Designing a minibinder against a DUF484 family protein from Gallaecimonas

Target sequence: MSESNTASLLALDEDLIAEYLESNPDFFHRNPRLLERLRLPHGERGSVSLLERQLELARHRHQNLEEEITGLLSVAAHNEQVAVACHRLSLEAMASSSLDQLIALLGEGVRRHLGMEISRLVLCARLAETQHKALQSVYARLEKGAYFGRLTEDEKRLLLGHAPQRAGSLALMPVRKDAELLGIWVIASPDPGHFQPDMDALLISQLCEVVALKIASFGHGRLR

Starting binder sequence: SDDDERDRRELRRLARKIRRDGGLDGLSLRELRFILRYLRRFIRFLEEQVDYYGRSDDGRDAYRQYRRFLRRAHRVESQLLDAIEAAE

Here is the predicted structure of the unmutated complex.
């Protein structure tokens, strides 16, 4: 076969690659990063070369370590953002002078500090008996604390006023004083991966305690 | 604060670089020390939460979650210290 017959535009010739690698036995020493990333196809069933096994083990180990590092750094950055936001919102909530001011603060503050597009505080004292009935499934889900998940269309209408079609993730935070549910704080984002439920729930719950105290303080003597 | 937002942006940039490079080897000593300072701030936060929730049985689930993150954070801290020593 002549050399002119093996060349084609945009296509790598396997024979040319093999010839180059045979002529450059130090290629992988000069390119160790490629060796770590290169995945060798399985050539035989039930048999794997020692080199292939060592490459698989090294890649698996490097991926696990890399994922552990980057995963934790992502958690750390997200946690600091949520913690700083909750602290700032707590200070602003403590400074609020009316229930309506507190509600407005939670809406705007959450958008500004947490990047959530939807934030609404639904006060249980303002709900009609039929609305309480429609929310019994929600109340049951909140017995264990925060709920991350989906709502029915009826639940969305009651809690969000207008069902957002693009909510990718949603959190319901119970706002309690003692054992009494004073309200439900609804937070939603179009990003389905926006929440880290385990840590976010712990941080936001602390803010909810401040919110509960402020709601009680505005309640026209209803709790006194 | 503005400084905290800048730090988070830089940390996210460095995390993407670690993913692209497949490890810590591509980071400068300054970058490694920045990540270590940031991580130690997070470790301090985790230690405070572990102490707070460890004071009563009421916080047992939170205590376990924060302890788990603290152990993960210490493992990453050890990797960073090894990388810094190798780069010095």
């Amino acid at each position: 076969m002549s050399e002119s017959n093996t060349a084609s535009l945009l296509a790598l010739d396997e024979d040319l690659i093999a010839e180059y690698l045979e002529s450059n036995p130090d290629f992988f020493h000069r390119n160790p990063r490629l060796l770590e990333r290169l995945r060798l196809p399985h050539g035989e069933r039930g048999s794997v070369s020692l080199l292939e096994r060592q490459l698989e083990l090294a890649r698996h180990r490097h991926q696990n370590l890399e994922e552990e590092i980057t995963g934790l750094l992502s958690v750390a950055a997200h946690n600091e953002q949520v913690a700083v936001a909750c602290h700032r919102l707590s200070l602003e909530a403590m400074a609020s002078s009316s229930l309506d001011q507190l509600i407005a603060l939670l809406g705007e503050g959450v958008r500004r500090h947490l990047g959530m597009e939807i934030s609404r505080l639904v006060l249980c004292a303002r709900l009609a008996e039929t609305q309480h009935k429609a929310l019994q499934s929600v109340y049951a889900r909140l017995e264990k604390g925060a709920y991350f998940g989906r709502l029915t269309e009826d639940e969305k209408r009651l809690l969000l006023g207008h069902a957002p079609q693009r909510a990718g993730s949603l959190a319901l935070m119970p706002v309690r004083k003692d054992a009494e549910l004073l309200g439900i704080w609804v937070i939603a984002s179009p990003d389905p991966g926006h929440f880290q439920p385990d840590m976010d729930a712990l941080l936001i719950s602390q803010l909810c305690e401040v919110v509960a105290l402020k709601i009680a303080s505005f309640g026209h003597g209803r709790l006194r | 604060s503005d400084d905290d937002e800048r730090d988070r942006r830089e940390l996210r940039r460095l995390a993407r670089k670690i993913r692209r490079d497949g490890g810590l080897d591509g980071l400068s000593l300054r970058e490694l020390r920045f990540i270590l300072r940031y991580l130690r701030r997070f470790i301090r936060f985790l230690e405070e939460q572990v102490d707070y929730y460890g004071r009563s049985d009421d916080g047992r689930d939170a205590y376990r979650q924060y302890r788990r993150f603290l152990r993960r954070a210490h493992r990453v801290e050890s990797q960073l210290l090894d990388a810094i020593e190798a780069a010095e």

All structures and binding effects described here came from computation, and none was measured.

Trial 1. The starting design, the first template, received three changes: S to D at position 1, R to L at position 12 and D to F at position 21. Binder S1 had grazed target V84 and R88, R12 had hydrogen-bonded to target Q81, and D21 had no lasting contact. Together the changes were predicted to be tolerated, without gain, and the template stayed. L12 rested on target A77, while D1 and F21 found no steady partner. The salt bridge from binder R8 to target E80 disappeared, so new packing may have offset lost polar contacts.

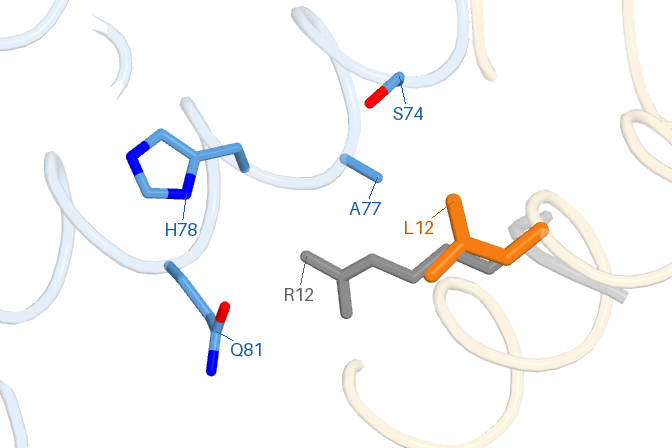
R to L at position 12 beside target S74, A77, H78 and Q81, with the old side chain gray, the new one orange and target residues blue, as in all the close-ups. Throughout, dashed lines are the polar contacts of just the one model drawn; the text counts only contacts that most of the models share.

Trial 2. The changes were L to I at position 11, A to I at position 15 and F to Y at position 69. In the first helix, L11 had packed on target L73 and A77, and A15 had just reached target T70. In the third, F69 had lain against target V75 and M199. The modelled interaction got stronger, and this design became the template. I11 loosened its contacts, but I15 covered target T70, L73 and S74. Y69 kept the old ring contacts and added packing and a hydrogen bond to target D198. Tyrosine plausibly suited a site where nonpolar side chains adjoined a carboxylate, although this trial could not apportion credit.

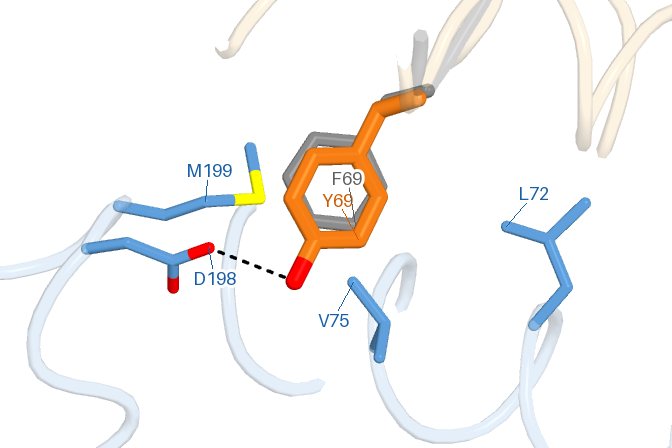
F to Y at position 69, with target L72, V75, D198 and M199.

Trial 3. Three changes came together: I to M at position 15, L to K at position 24 and A to K at position 62. Binder I15 had touched target T70, L73 and S74, the loop residue L24 had touched target I69, and A62 had sat against target L202. The combination was expected to reduce affinity and was dropped. All three new residues kept those partners, and K62 added a hydrogen bond to target S205, but binder Y66 lost its packing on target M199. That loss, or the cost of placing lysines against nonpolar side chains, may have outweighed the new bond.

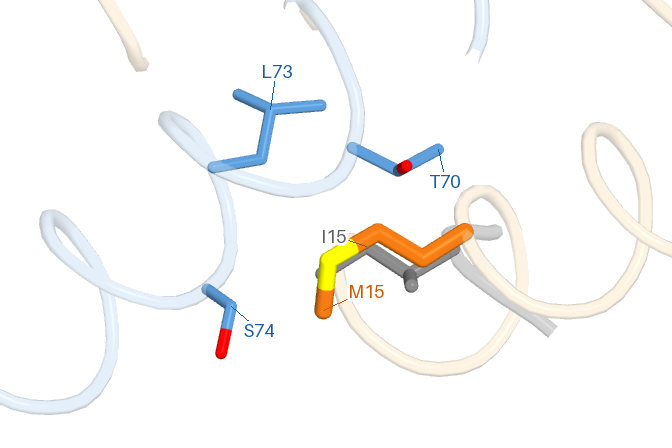
I to M at position 15, with target T70, L73 and S74.

Trial 4. The change was D to L at position 4, in the first helix, where the aspartate had lain near the like charge of target E80. Predicted affinity stayed about level, and the template was retained. L4 only brushed target E80 and V84. Removing the repulsion probably achieved little because charges at an exposed edge are screened by water.

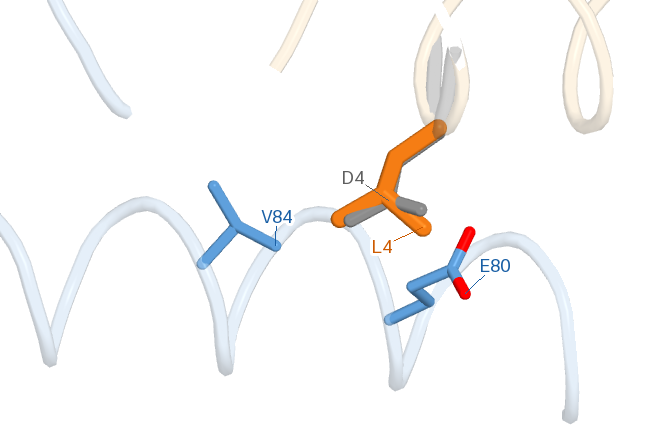
D to L at position 4, with target E80 and V84.

Trial 5. The change was L to Q at position 24, the loop residue that had packed on target I69. It was predicted to be tolerated, though not an improvement, and was not kept. Q24 made only slight contact with that isoleucine, while binder R8 gained packing on target A77 and binder L39 on target L72. The loop contact was apparently minor or easily compensated.

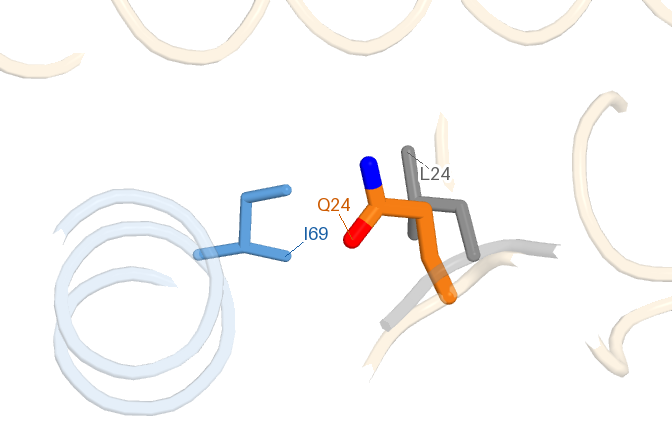
L to Q at position 24, with target I69.

Trial 6. The change was G to R at position 22, also in the loop, where the glycine backbone had hydrogen-bonded to target H62. The modelled interaction was essentially unchanged, and so was the template. R22 lost that bond and merely skimmed target H62 and E66. It formed no salt bridge to the glutamate, a reminder that opposite charges can be neighbors without pairing.

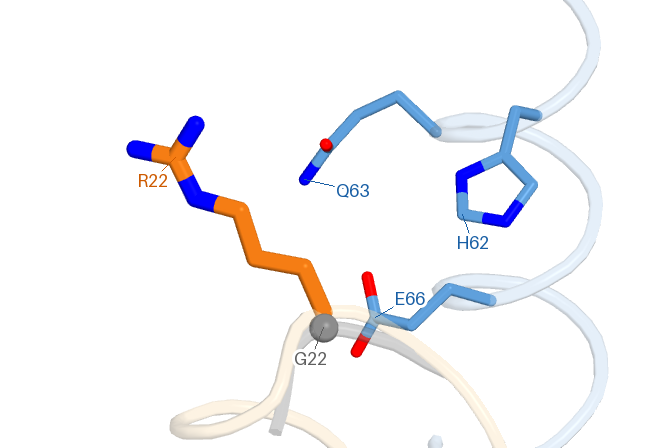
G to R at position 22, with target H62, Q63 and E66.

Trial 7. The next change was L to E at position 24, again replacing the leucine that had rested on target I69. The variant was expected to bind about as well as the template, which it did not replace. Like glutamine, glutamate hardly touched the isoleucine, and the same contacts appeared from binder R8 and L39. Acceptance of both neutral and charged polar residues suggested that this position could face solvent.

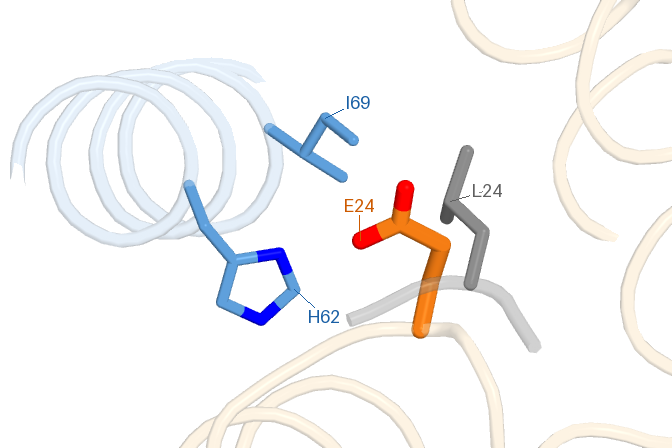
L to E at position 24, with target H62 and I69.

Trial 8. The changes were R to I at position 19, R to Q at position 41 and A to G at position 73. Binder R19 had packed on target T70, R41 in the second helix had formed a salt bridge with target E80, and A73 had lightly touched target L72. The set was predicted to weaken binding and was discarded. I19 and G73 preserved the old contacts, whereas Q41 had no steady partner. The missing salt bridge was a likely cause, but glycine could also have destabilized the third helix, and neither change was tested alone.

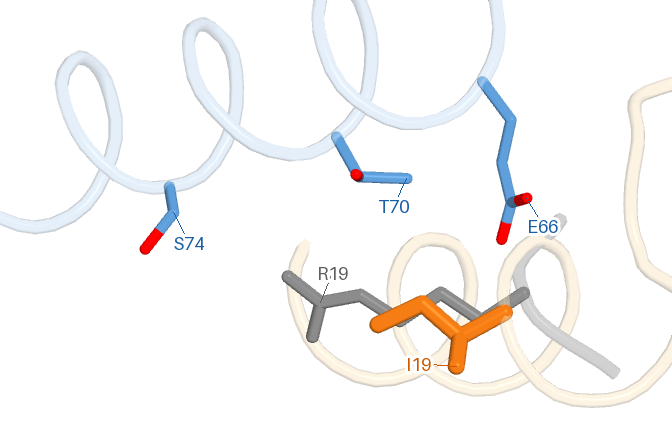
R to I at position 19, with target E66, T70 and S74.

Trial 9. The change was Q to I at position 65, in the third helix, where the glutamine had packed against target D198. This was expected to enhance affinity, and it was carried into the template. I65 held on to that contact and also reached target L202. Its branched hydrocarbon side chain probably covered the leucine better than a polar amide could, extending the nonpolar patch formed by binder A62 and Y66.

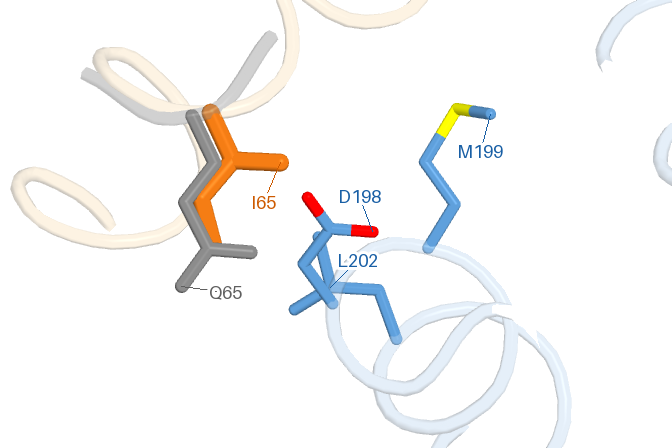
Q to I at position 65, with target D198, M199 and L202.

Trial 10. The change was R to H at position 68, where the arginine had formed a salt bridge with target D198. The predicted effect on binding was negligible, and arginine stayed. The shorter, mostly uncharged histidine made no lasting contact. The bridge therefore seemed dispensable, perhaps because water could satisfy both charges nearly as well.

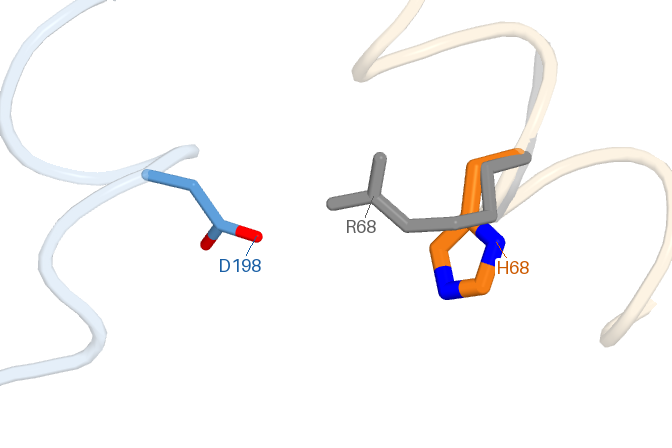
R to H at position 68, with target D198.

Trial 11. The change was R to N at position 75, farther along the third helix, where the arginine had paired with target E68. It was predicted to be tolerated, with no advantage over the template. N75 scarcely reached the glutamate, and binder Q79 also lost its hydrogen bond to it. Polar contacts with target E68 appeared to contribute little.

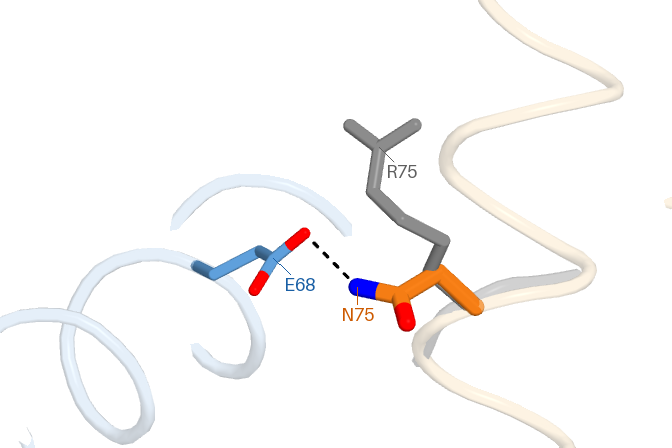
R to N at position 75, with target E68.

Trial 12. The changes were F to R at position 45, Y to R at position 69 and V to F at position 76. Binder F45 had packed on target N79 and L203, Y69 had engaged target V75, D198 and M199, and V76 had touched target E68, I69 and L72. The result was expected to be a far weaker binder and was set aside. R45 only grazed target A76 and E80. R69 formed a salt bridge with target D198 but left V75 and M199, and the bulkier F76 lay on target I69, L72 and L73. Binder F42 also lost target N79 and M199. Exchanging two rings for charged side chains likely disrupted the central packing, though F76 may have shared the blame.

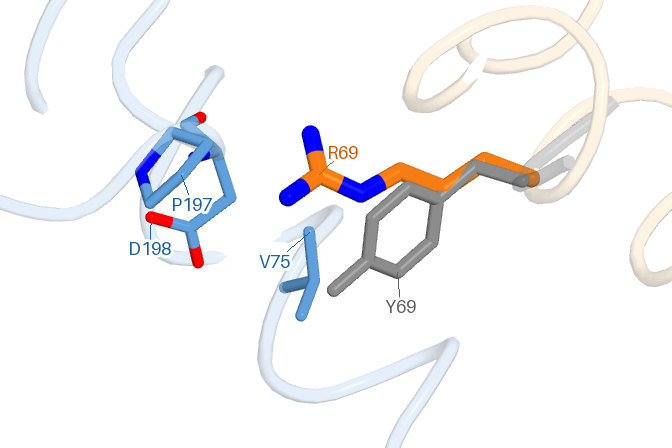
Y to R at position 69, with the old binder laid onto the new pose and target V75, P197 and D198 drawn.

Trial 13. The change was F to H at position 42, in the second helix, where the ring had touched target L72, V75, A76, N79 and M199. This single change was predicted to be severely damaging, and phenylalanine stayed. H42 retained only target A76 and N79. Binder F45 also lost target N79, and binder Y69 lost its packing and hydrogen bond with target D198. The smaller, more polar ring presumably filled this largely nonpolar site poorly and unsettled its neighbors.

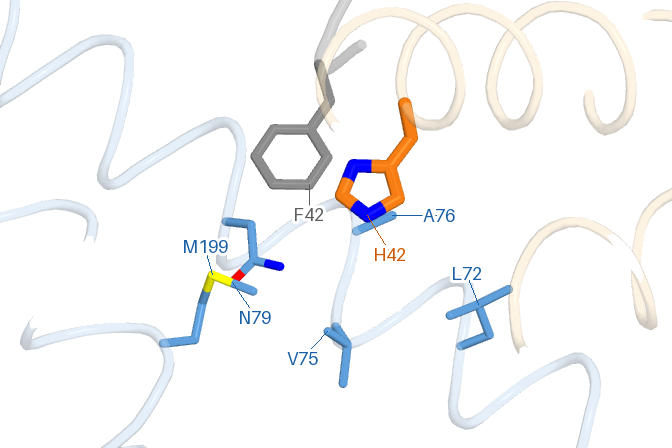
F to H at position 42, with target L72, V75, A76, N79 and M199.

Trial 14. The change was Y to F at position 66, removing the hydroxyl from a ring that had packed on target M199 and L202. The modelled interaction got weaker, so tyrosine was kept. F66 touched the same two residues, and the contacts did not explain the loss.

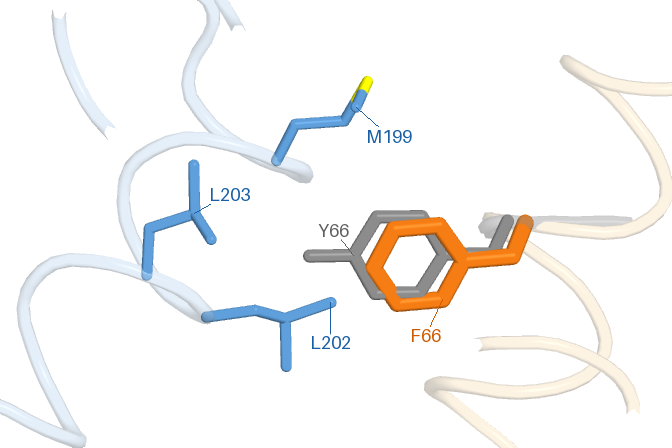
Y to F at position 66, with target M199, L202 and L203.

Trial 15. The change was I to A at position 15, restoring the starting residue where isoleucine had covered target T70, L73 and S74. Expected affinity hardly moved, and the template stood. A15 barely reached target T70, but binder I11 now packed on target L73, possibly compensating. This suggested that the predicted gain in trial 2 owed more to Y69 or I11 than to I15.

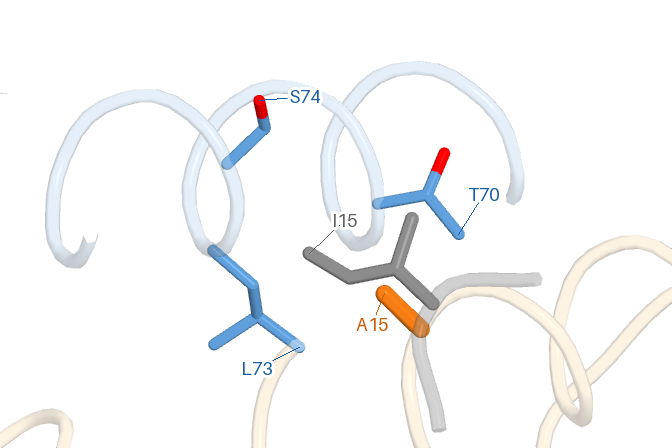
I to A at position 15, with target T70, L73 and S74.

Trial 16. The changes were S to G at position 1, I to E at position 65 and Y to K at position 69. Binder S1 had brushed target R88, I65 had packed on target D198 and L202, and Y69 had contacted target V75, D198 and M199. The combination was predicted to weaken binding and was not adopted. G1 had no steady contact, E65 left target L202 and put a like charge beside D198, and K69 kept only target M199. Binder F42 lost target L72 and V75, and binder R68 lost its salt bridge. Repulsion and reduced nonpolar packing probably both contributed.

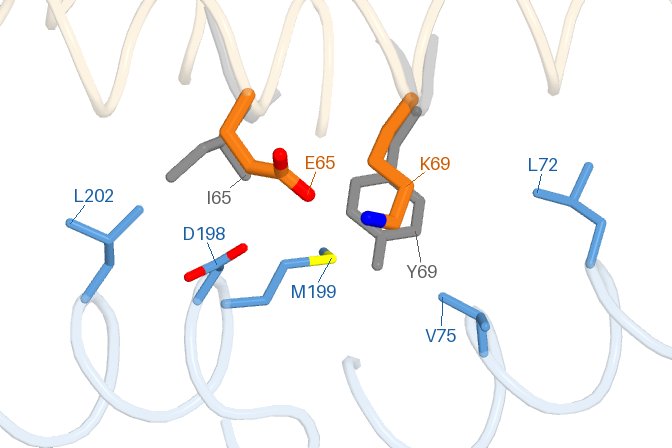
Y to K at position 69 and I to E at position 65, with target L72, V75, D198, M199 and L202.

The best design was the template from trial 9, which carried I11, I15, I65 and Y69. It was expected to be a far stronger binder than the starting design, and its interface was predicted with confidence.

Final binder sequence: SDDDERDRREIRRLIRKIRRDGGLDGLSLRELRFILRYLRRFIRFLEEQVDYYGRSDDGRDAYRIYRRYLRRAHRVESQLLDAIEAAE

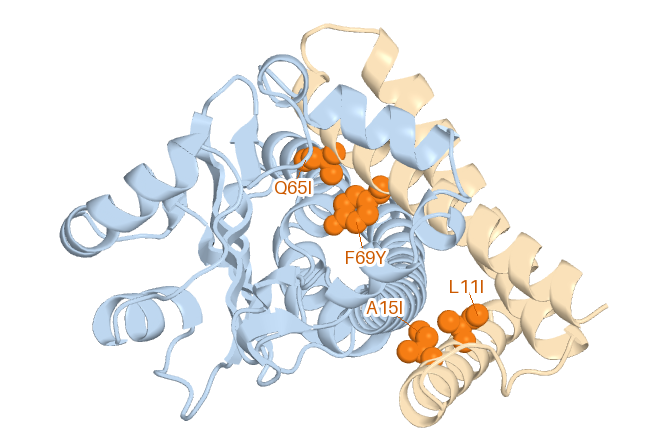
The whole final complex, with the target pale blue, the binder pale orange and side chains that differ from the start as orange spheres.

The predictions favored a binder that covered the largely nonpolar surface around target L72, V75, A76, M199, L202 and L203. The clearest preferences were phenylalanine over histidine at binder position 42, isoleucine over glutamine at 65 and tyrosine over phenylalanine at 66. Evidence from combined changes also favored an aromatic ring at 45, tyrosine at 69, where it could bond to target D198, and arginine at 41 opposite target E80. Binder positions 4, 15, 22, 24, 68 and 75 each accepted substitution with little predicted effect. The things to avoid, according to the models, were polar or charged replacements for the rings at 42, 45 and 69, even when they offered a salt bridge, and probably an acidic side chain at 65 beside target D198.